Side-chain substitutions in a minibinder against dephospho-CoA kinase

The target was dephospho-CoA kinase, the enzyme that completes coenzyme A synthesis.

Target sequence: MRLIAIVGMPGAGKTEASEFLVKKGFQFIRLGQLTLDEVKKRGLKPTEENERPIRESIRREHGMDAFATLNFPKIDKLIKKGDVVIDGLYSWEEYLAFKKKYPGITVVAIYASPKTRYERLGNRQWDKKKDPKMKNRSYTKEEAASRDRAQLENLHSGPPIAMADFTIVNECSLRDLQKTIEEILKMVG

Starting design, a 66-residue minibinder: MEVEGEFKTAQGTLKIEMDDKSLRAYLVDNGEETLLMESPLTKEEAESLRDKFRENRDRYKQVFAR

Computed backbone of the complex, before any changes:
Amino acid sequence: MRLIAIVGMPGAGKTEASEFLVKKGFQFIRLGQLTLDEVKKRGLKPTEENERPIRESIRREHGMDAFATLNFPKIDKLIKKGDVVIDGLYSWEEYLAFKKKYPGITVVAIYASPKTRYERLGNRQWDKKKDPKMKNRSYTKEEAASRDRAQLENLHSGPPIAMADFTIVNECSLRDLQKTIEEILKMVG
Amino acid sequence: MEVEGEFKTAQGTLKIEMDDKSLRAYLVDNGEETLLMESPLTKEEAESLRDKFRENRDRYKQVFAR
Repeated sequence: MRLIAIVGMPGAGKTEASEFLVKKGFQFIRLGQLTLDEVKKRGLKPTEENERPIRESIRREHGMDAFATLNFPKIDKLIKKGDVVIDGLYSWEEYLAFKKKYPGITVVAIYASPKTRYERLGNRQWDKKKDPKMKNRSYTKEEAASRDRAQLENLHSGPPIAMADFTIVNECSLRDLQKTIEEILKMVG
Repeated sequence: MEVEGEFKTAQGTLKIEMDDKSLRAYLVDNGEETLLMESPLTKEEAESLRDKFRENRDRYKQVFAR
């Protein structure tokens, strides 16, 4: 059983990596789904402006590692069934909580230059049916840069990316990314 | 800024630098630097992260550049 968390900046390749793992039989969990569900319940668009107050309320009530600890019961059930890939690990406190609870967790960081990431975000083919929350819609350069700042400044996402167990610099093809993930899977016991 | 990690790959060297306020990751290939990420840090994050880098100074990290 393998527990893998994918971290990285928007447009770096996290979605592609997690989808590949799911195709290989990994179960999927998004830590921030609680926030997204509440935004949807309130009839709001899934924007940083709407998500941030809810996320901050959760952290104020449950701690800076809340999105890790509140998901532990669900993760415990999933890992009994097989392999699990985690999306939405951001803060340093979350990283530390995961490493303490699951010493065998593997954190994989995916990097790409801002130029590459913004080109990818600007060229996305958005499909409302596959992505009803608009998380993968096309972005302007200014919107992509604003999303970077929000992730780094509001979610404190830098430290886990820098402290990952495996790091991918993803400047090439989807096939190259998938091949690299297969190499990493062979190393994760 | 101090270099906290250097990781050689077939495509260049991944460098991680930080001080009390910021964290940078960049790739150096044939003298050319590409900034991959620059992040603000709180003082608490910086202290904790620096300690973790120093605890892992001799540990191999796996970097795949394509």

The starting design lay against both helices and strands of the target. The binder's fourth strand placed L36 and M37 against target Y111, while its helix brought L49, K52 and F53 onto a patch formed by target W92, P159, A162 and M163. Its last strand paired through backbone hydrogen bonds with target T167 and V169.

Nothing was measured in a laboratory: both the structures and the outcomes were computed. Each variant was built from and compared with the best design so far, called the reference.

1. E45S, F53G and K61A together were predicted to diminish binding sharply. Binder F53, in the helix, had covered target A162 and M163, whereas glycine only grazed M163. Loop residue 61 traded target M163 for F166 and a backbone bond to D165, while binder Q62 and R66 lost backbone bonds. These losses probably outweighed any benefit of removing the binder's negative charge near target E93.

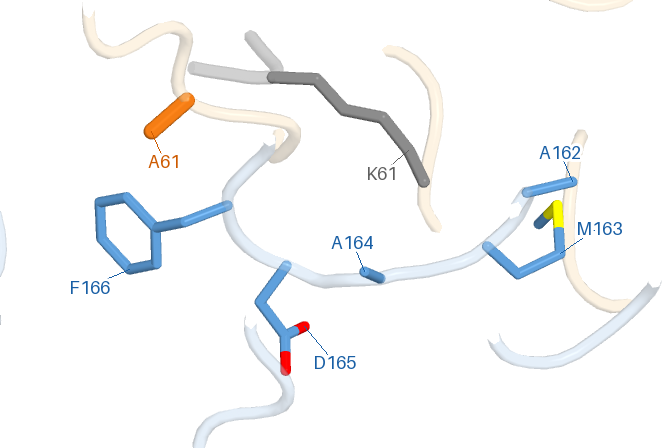
K61A is shown with target M163, D165 and F166, with the old side chain in gray, the new one in orange and target residues in blue. In every panel, a dashed line is a polar contact in that particular model; only those that persist from model to model count as bonds in the text.

2. With M37A and E45Q, the modelled interaction got much weaker, and the binder could not be placed reliably. Its M37 had reached from the fourth strand to target M9, Y111, L152, G158 and I161. Alanine is too short to fill that largely nonpolar space, a plausible cause, although the loss of charge at binder position 45 was not tested separately.

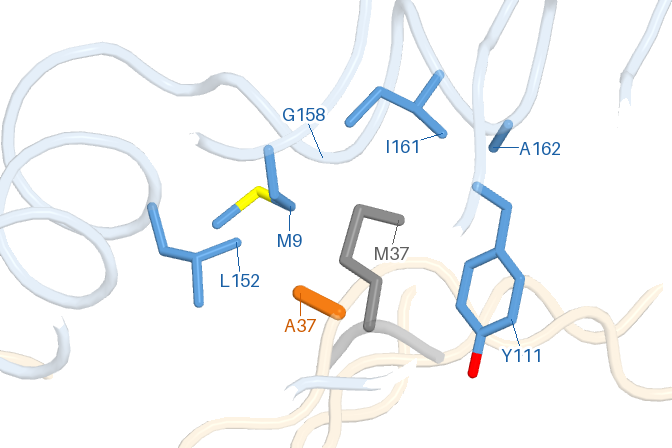
M37A is shown with target M9, Y111, L152, G158 and I161.

3. The variant with L35Q and F53S was expected to be a weaker binder. It settled in a different pose, where Q35 lost the leucine's light contact with target S113 and P114, and S53 merely brushed target M163. Both substitutions made a nonpolar side chain polar, which may have loosened the original seating.

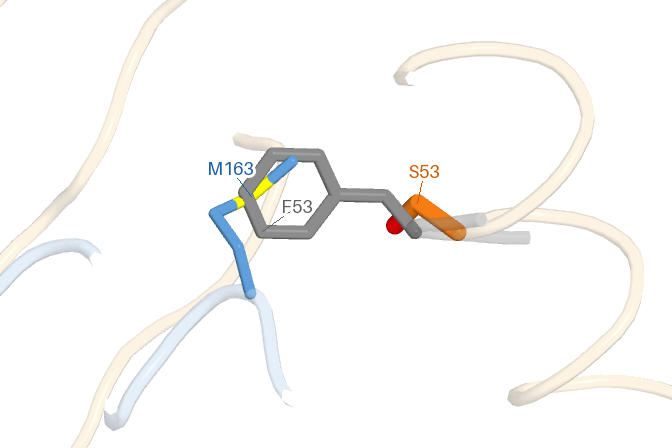
F53S is shown near target M163, with the old binder laid onto the new pose.

4. L14M, L35F and L36F were favored by the calculation, and this variant became the reference. On the binder's second strand, M14 added target Y111 to its contact with T167. On the fourth, F35 rested against target P114, which leucine had only skimmed, and F36 lay against target Y111, A112 and V169. Broad aromatic rings plausibly covered this surface better, offsetting contacts lost by binder L23 and M37, though the three substitutions share the credit.

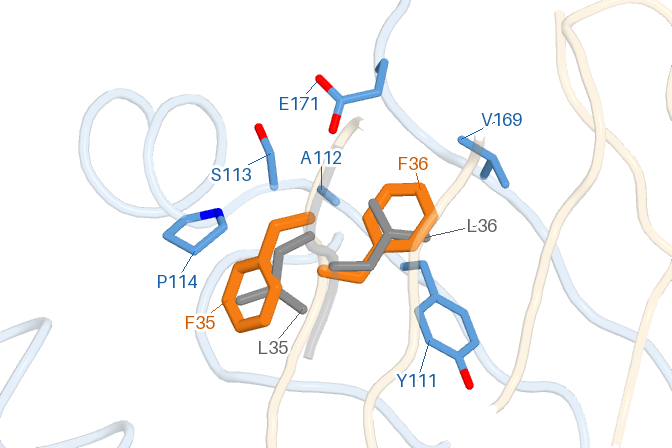
L36F and L35F are shown with target Y111, A112, S113, P114 and V169.

5. F53W with Y60F gave a much weaker modelled interaction. Binder W53 kept target M163 but lost A162, and loop residue F60 no longer held the tyrosine's contact with M163. Tryptophan may have been too bulky here, but these modest contact changes do not account for so large a drop.

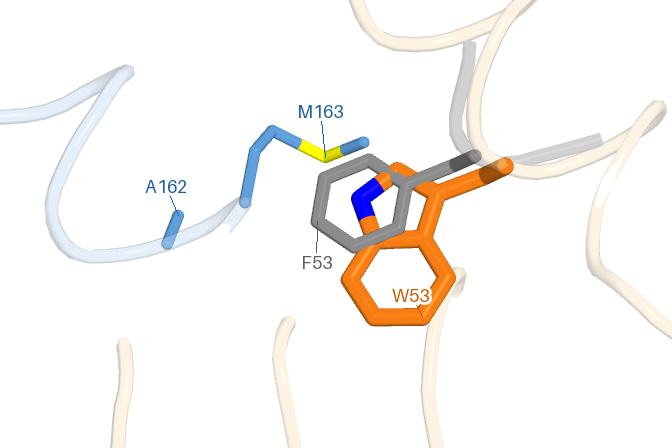
F53W is shown with target A162 and M163.

6. The calculation strongly disfavored E38W with T42Q. Binder position 38, on the fourth strand, hardly reached target L152 either before or after, and Q42, in the following loop, gained only a glancing contact with target H156. The larger side chains added almost no interface, and the contacts leave the penalty unexplained.

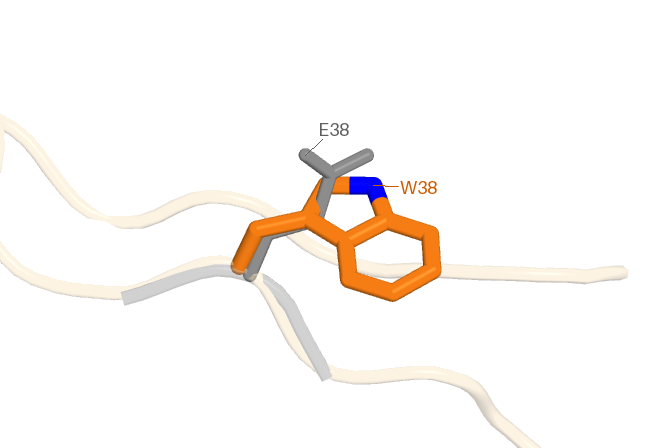
E38W is shown, with no target residue close enough to be drawn.

7. F36M, E45M and N56G were predicted to diminish binding. Binder M36 kept target Y111 and A112 but exchanged V169 for S113. In the binder's helix, M45 shed the charge near target E93 and reached H156, while G56 gave up target M163. Binder F64 also lost its backbone bonds to target T167 and V169, so poorer strand pairing may have contributed.

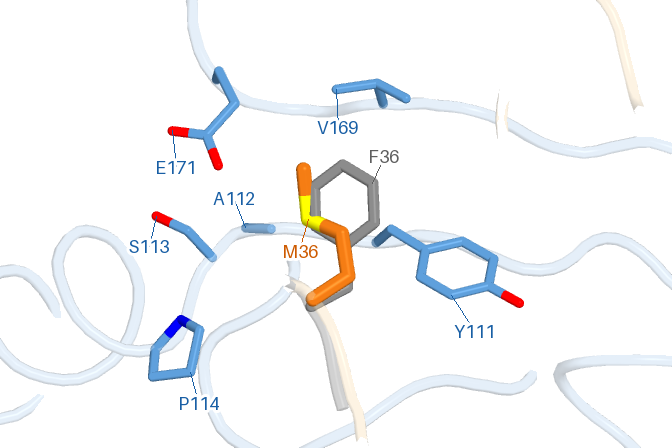
F36M is shown with target Y111, A112, S113 and V169.

8. Combining E45Q and L49A was expected to give a far weaker binder, and no dependable pose emerged. Binder L49 had sat against target W92, P159 and M163. Alanine would leave much of that hydrophobic patch uncovered, although E45Q, present in variant 2 as well, could also have played a part.

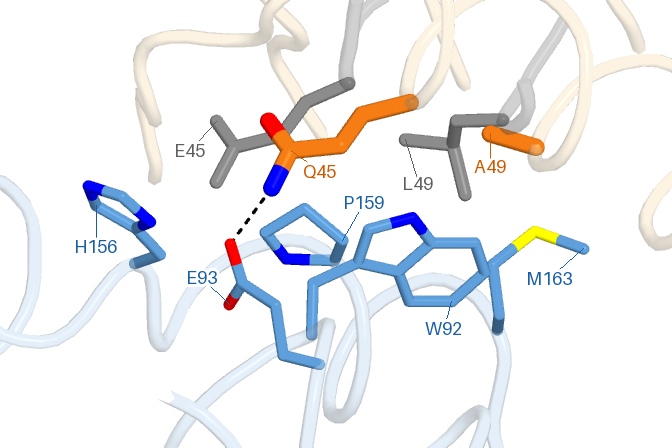
E45Q and L49A are shown with target W92, E93, P159 and M163.

9. After F35I and L49F, the modelled interaction became much weaker, and the binder's placement was uncertain. Isoleucine removed the ring that had rested on target P114, while phenylalanine put a rigid ring where leucine had fitted among target W92, P159 and M163. Being hydrophobic was apparently not enough at one or both positions.

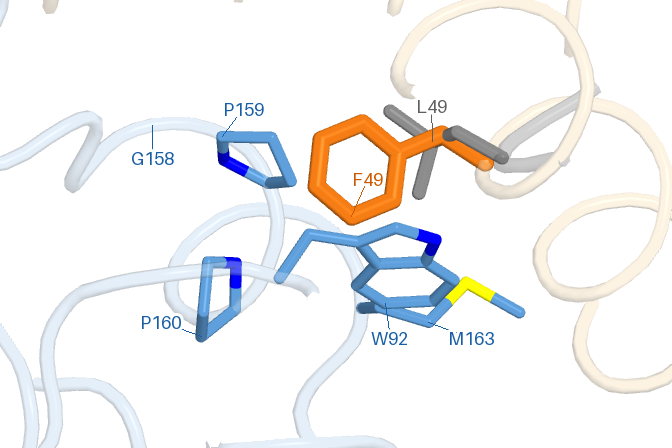
L49F is shown with target W92, P159 and M163, with the variant laid onto the earlier design's pose.

10. M37G, L49H and Y60L were heavily disfavored by the calculation, leaving no trustworthy pose. Glycine removed the binder side chain that had touched target M9, Y111, G158 and I161, and histidine brought a polar ring to the patch around target W92. Either could have been costly, and the effect of replacing binder Y60, which had touched target M163, could not be separated.

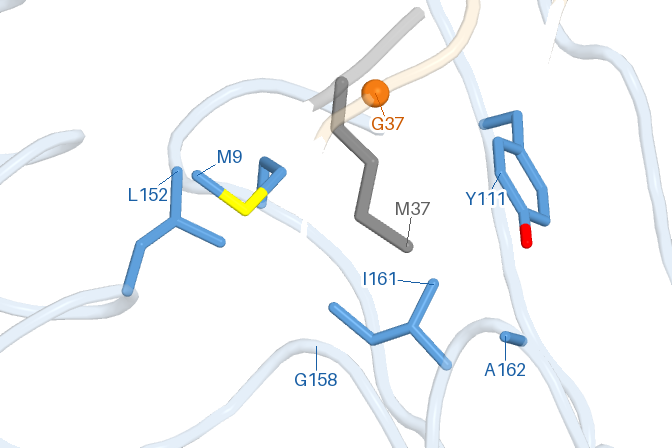
M37G is shown with target M9, Y111, G158 and I161, with the variant laid onto the earlier design's pose.

11. L49M with Y60K was predicted to boost binding, and both were carried into the new reference. Binder M49 kept the leucine's partners, target W92, P159 and M163, perhaps fitting them better with its flexible, unbranched chain. Binder K60 left target M163 and found no lasting partner. Elsewhere, binder Q11 gained a hydrogen bond to the backbone of target V169, and binder K61 a salt bridge with target D165, although F53, V63 and F64 each lost a contact. The benefit may therefore have been partly indirect.

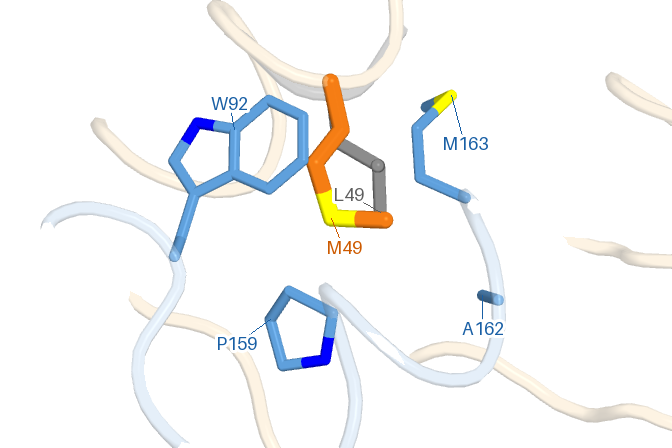
L49M is shown with target W92, P159, A162 and M163.

12. T9L, I16L and F36Y made the modelled interaction much weaker. On the binder's first two strands, the leucines kept the existing contacts with target V169 and A162. Binder Y36, however, lost target A112, S113 and V169, keeping Y111 and picking up I161, and the bond from binder Q11 disappeared. The added hydroxyl may have forced the ring out of its seat.

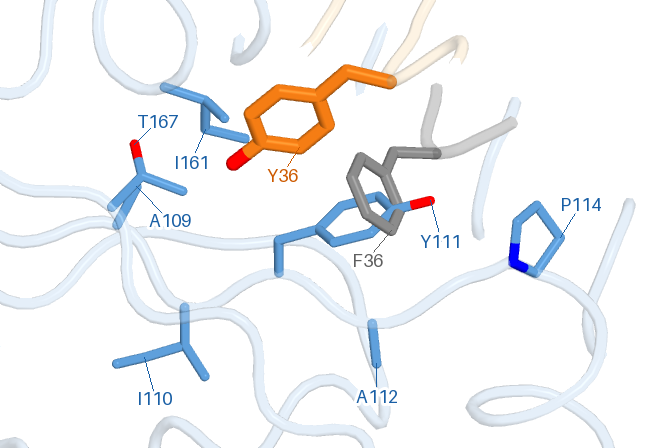
F36Y is shown with target Y111, A112, I161 and T167.

13. The variant carrying F35L, F36L and E38D was expected to be a much weaker binder. Its L35 only skimmed target P114, its L36 lost target A112 and V169, and its D38 remained at the margin near target L152. Binder Q11 also let go of target V169. This reversal of two substitutions from variant 4 supported the idea that the rings mattered.

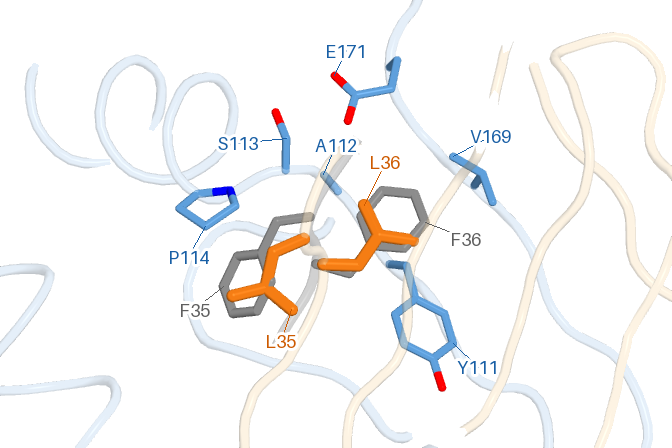
F36L and F35L are shown with target Y111, A112, S113, P114 and V169.

14. F36L with E45I was predicted to diminish binding greatly. Binder L36 held target Y111 and V169 but lost A112 and S113. Binder I45 removed the like charge near target E93 and added H156 and P159, yet the Q11 hydrogen bond and K61 salt bridge both vanished. The extra packing from the helix apparently could not compensate.

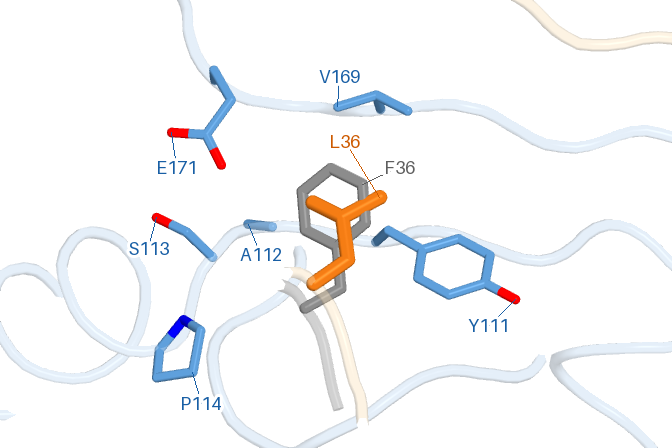
F36L is shown with target Y111, A112, S113 and V169.

15. The calculation disfavored F35L, F36L and K52E. The binder's leucines again covered less of target P114, A112 and V169, while E52, in its helix, still lay against target W92 and M163 despite the reversed charge. The drop was smaller than in variant 13, for reasons the contacts do not reveal.

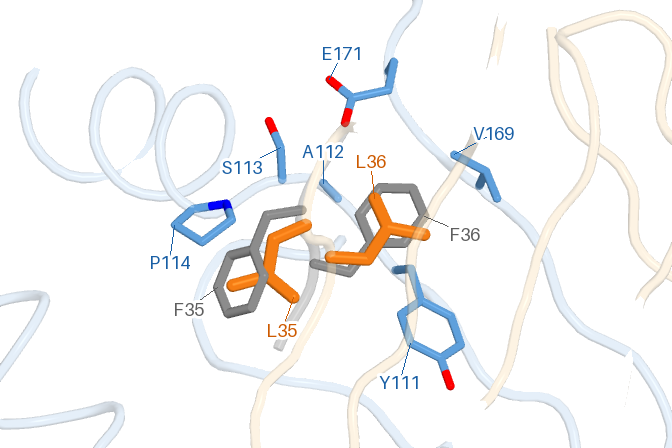
F36L and F35L are shown with target Y111, A112, S113, P114 and V169.

16. With F36T, M49V and F64L, the modelled interaction was far weaker. Binder T36 retained only target Y111, while V49 kept the methionine's three partners. On the last strand, L64 lost the phenylalanine's packing against target F166, I184 and M187, along with backbone bonds to target D165 and T167. Losing two aromatic anchors at once was the likeliest explanation.

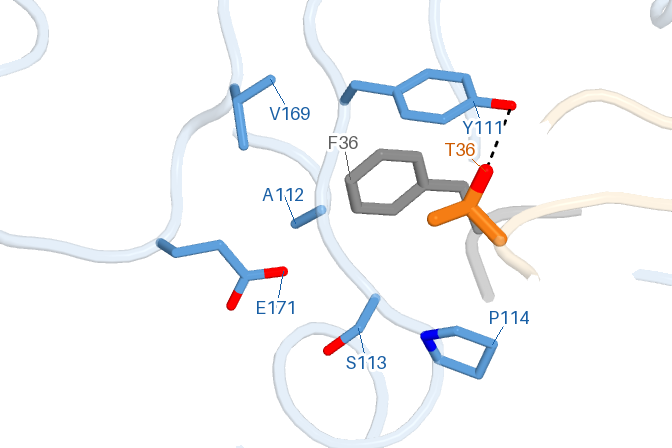
F36T is shown with target Y111, A112, S113 and V169.

The best design overall was variant 11, which carried L14M, L35F, L36F, L49M and Y60K and was expected to be a much stronger binder than the starting design.

Final sequence: MEVEGEFKTAQGTMKIEMDDKSLRAYLVDNGEETFFMESPLTKEEAESMRDKFRENRDRKKQVFAR

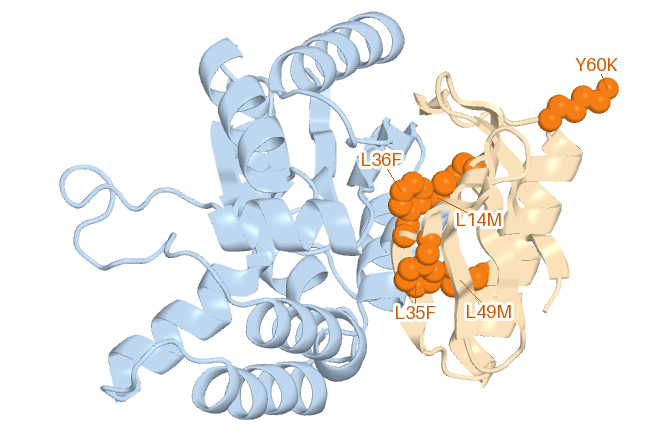
The final complex is shown with the target in pale blue, the binder in pale orange and the side chains that differ from the start as orange spheres.

The predictions favored a binder that covered three largely nonpolar areas of this target, though every substitution was tested alongside others, so individual preferences remain inferences. Around target Y111, P114 and V169, they favored phenylalanine at binder positions 35 and 36, flanked by methionines at 14 and 37. Over target W92, P159 and M163, they favored methionine at binder position 49, with leucine workable, and phenylalanine at 53. Against target F166, I184 and M187, they favored keeping binder F64 and the backbone pairing of its strand. Polar contacts completed the best model: binder Q11 with the backbone of target V169, binder S48 with target W92, and salt bridges from binder K61 and R66 to target D165 and E183.

The calculations disfavored variants that shortened binder residue 37, put a small side chain or a ring at 49, or replaced the phenylalanines at 35, 36, 53 or 64, even with other aromatics at 36 and 53. Extra bulk at the binder's peripheral positions 38 and 42 was also disfavored, and no variant that removed the charge of binder E45 was predicted to bind better, despite its closeness to target E93.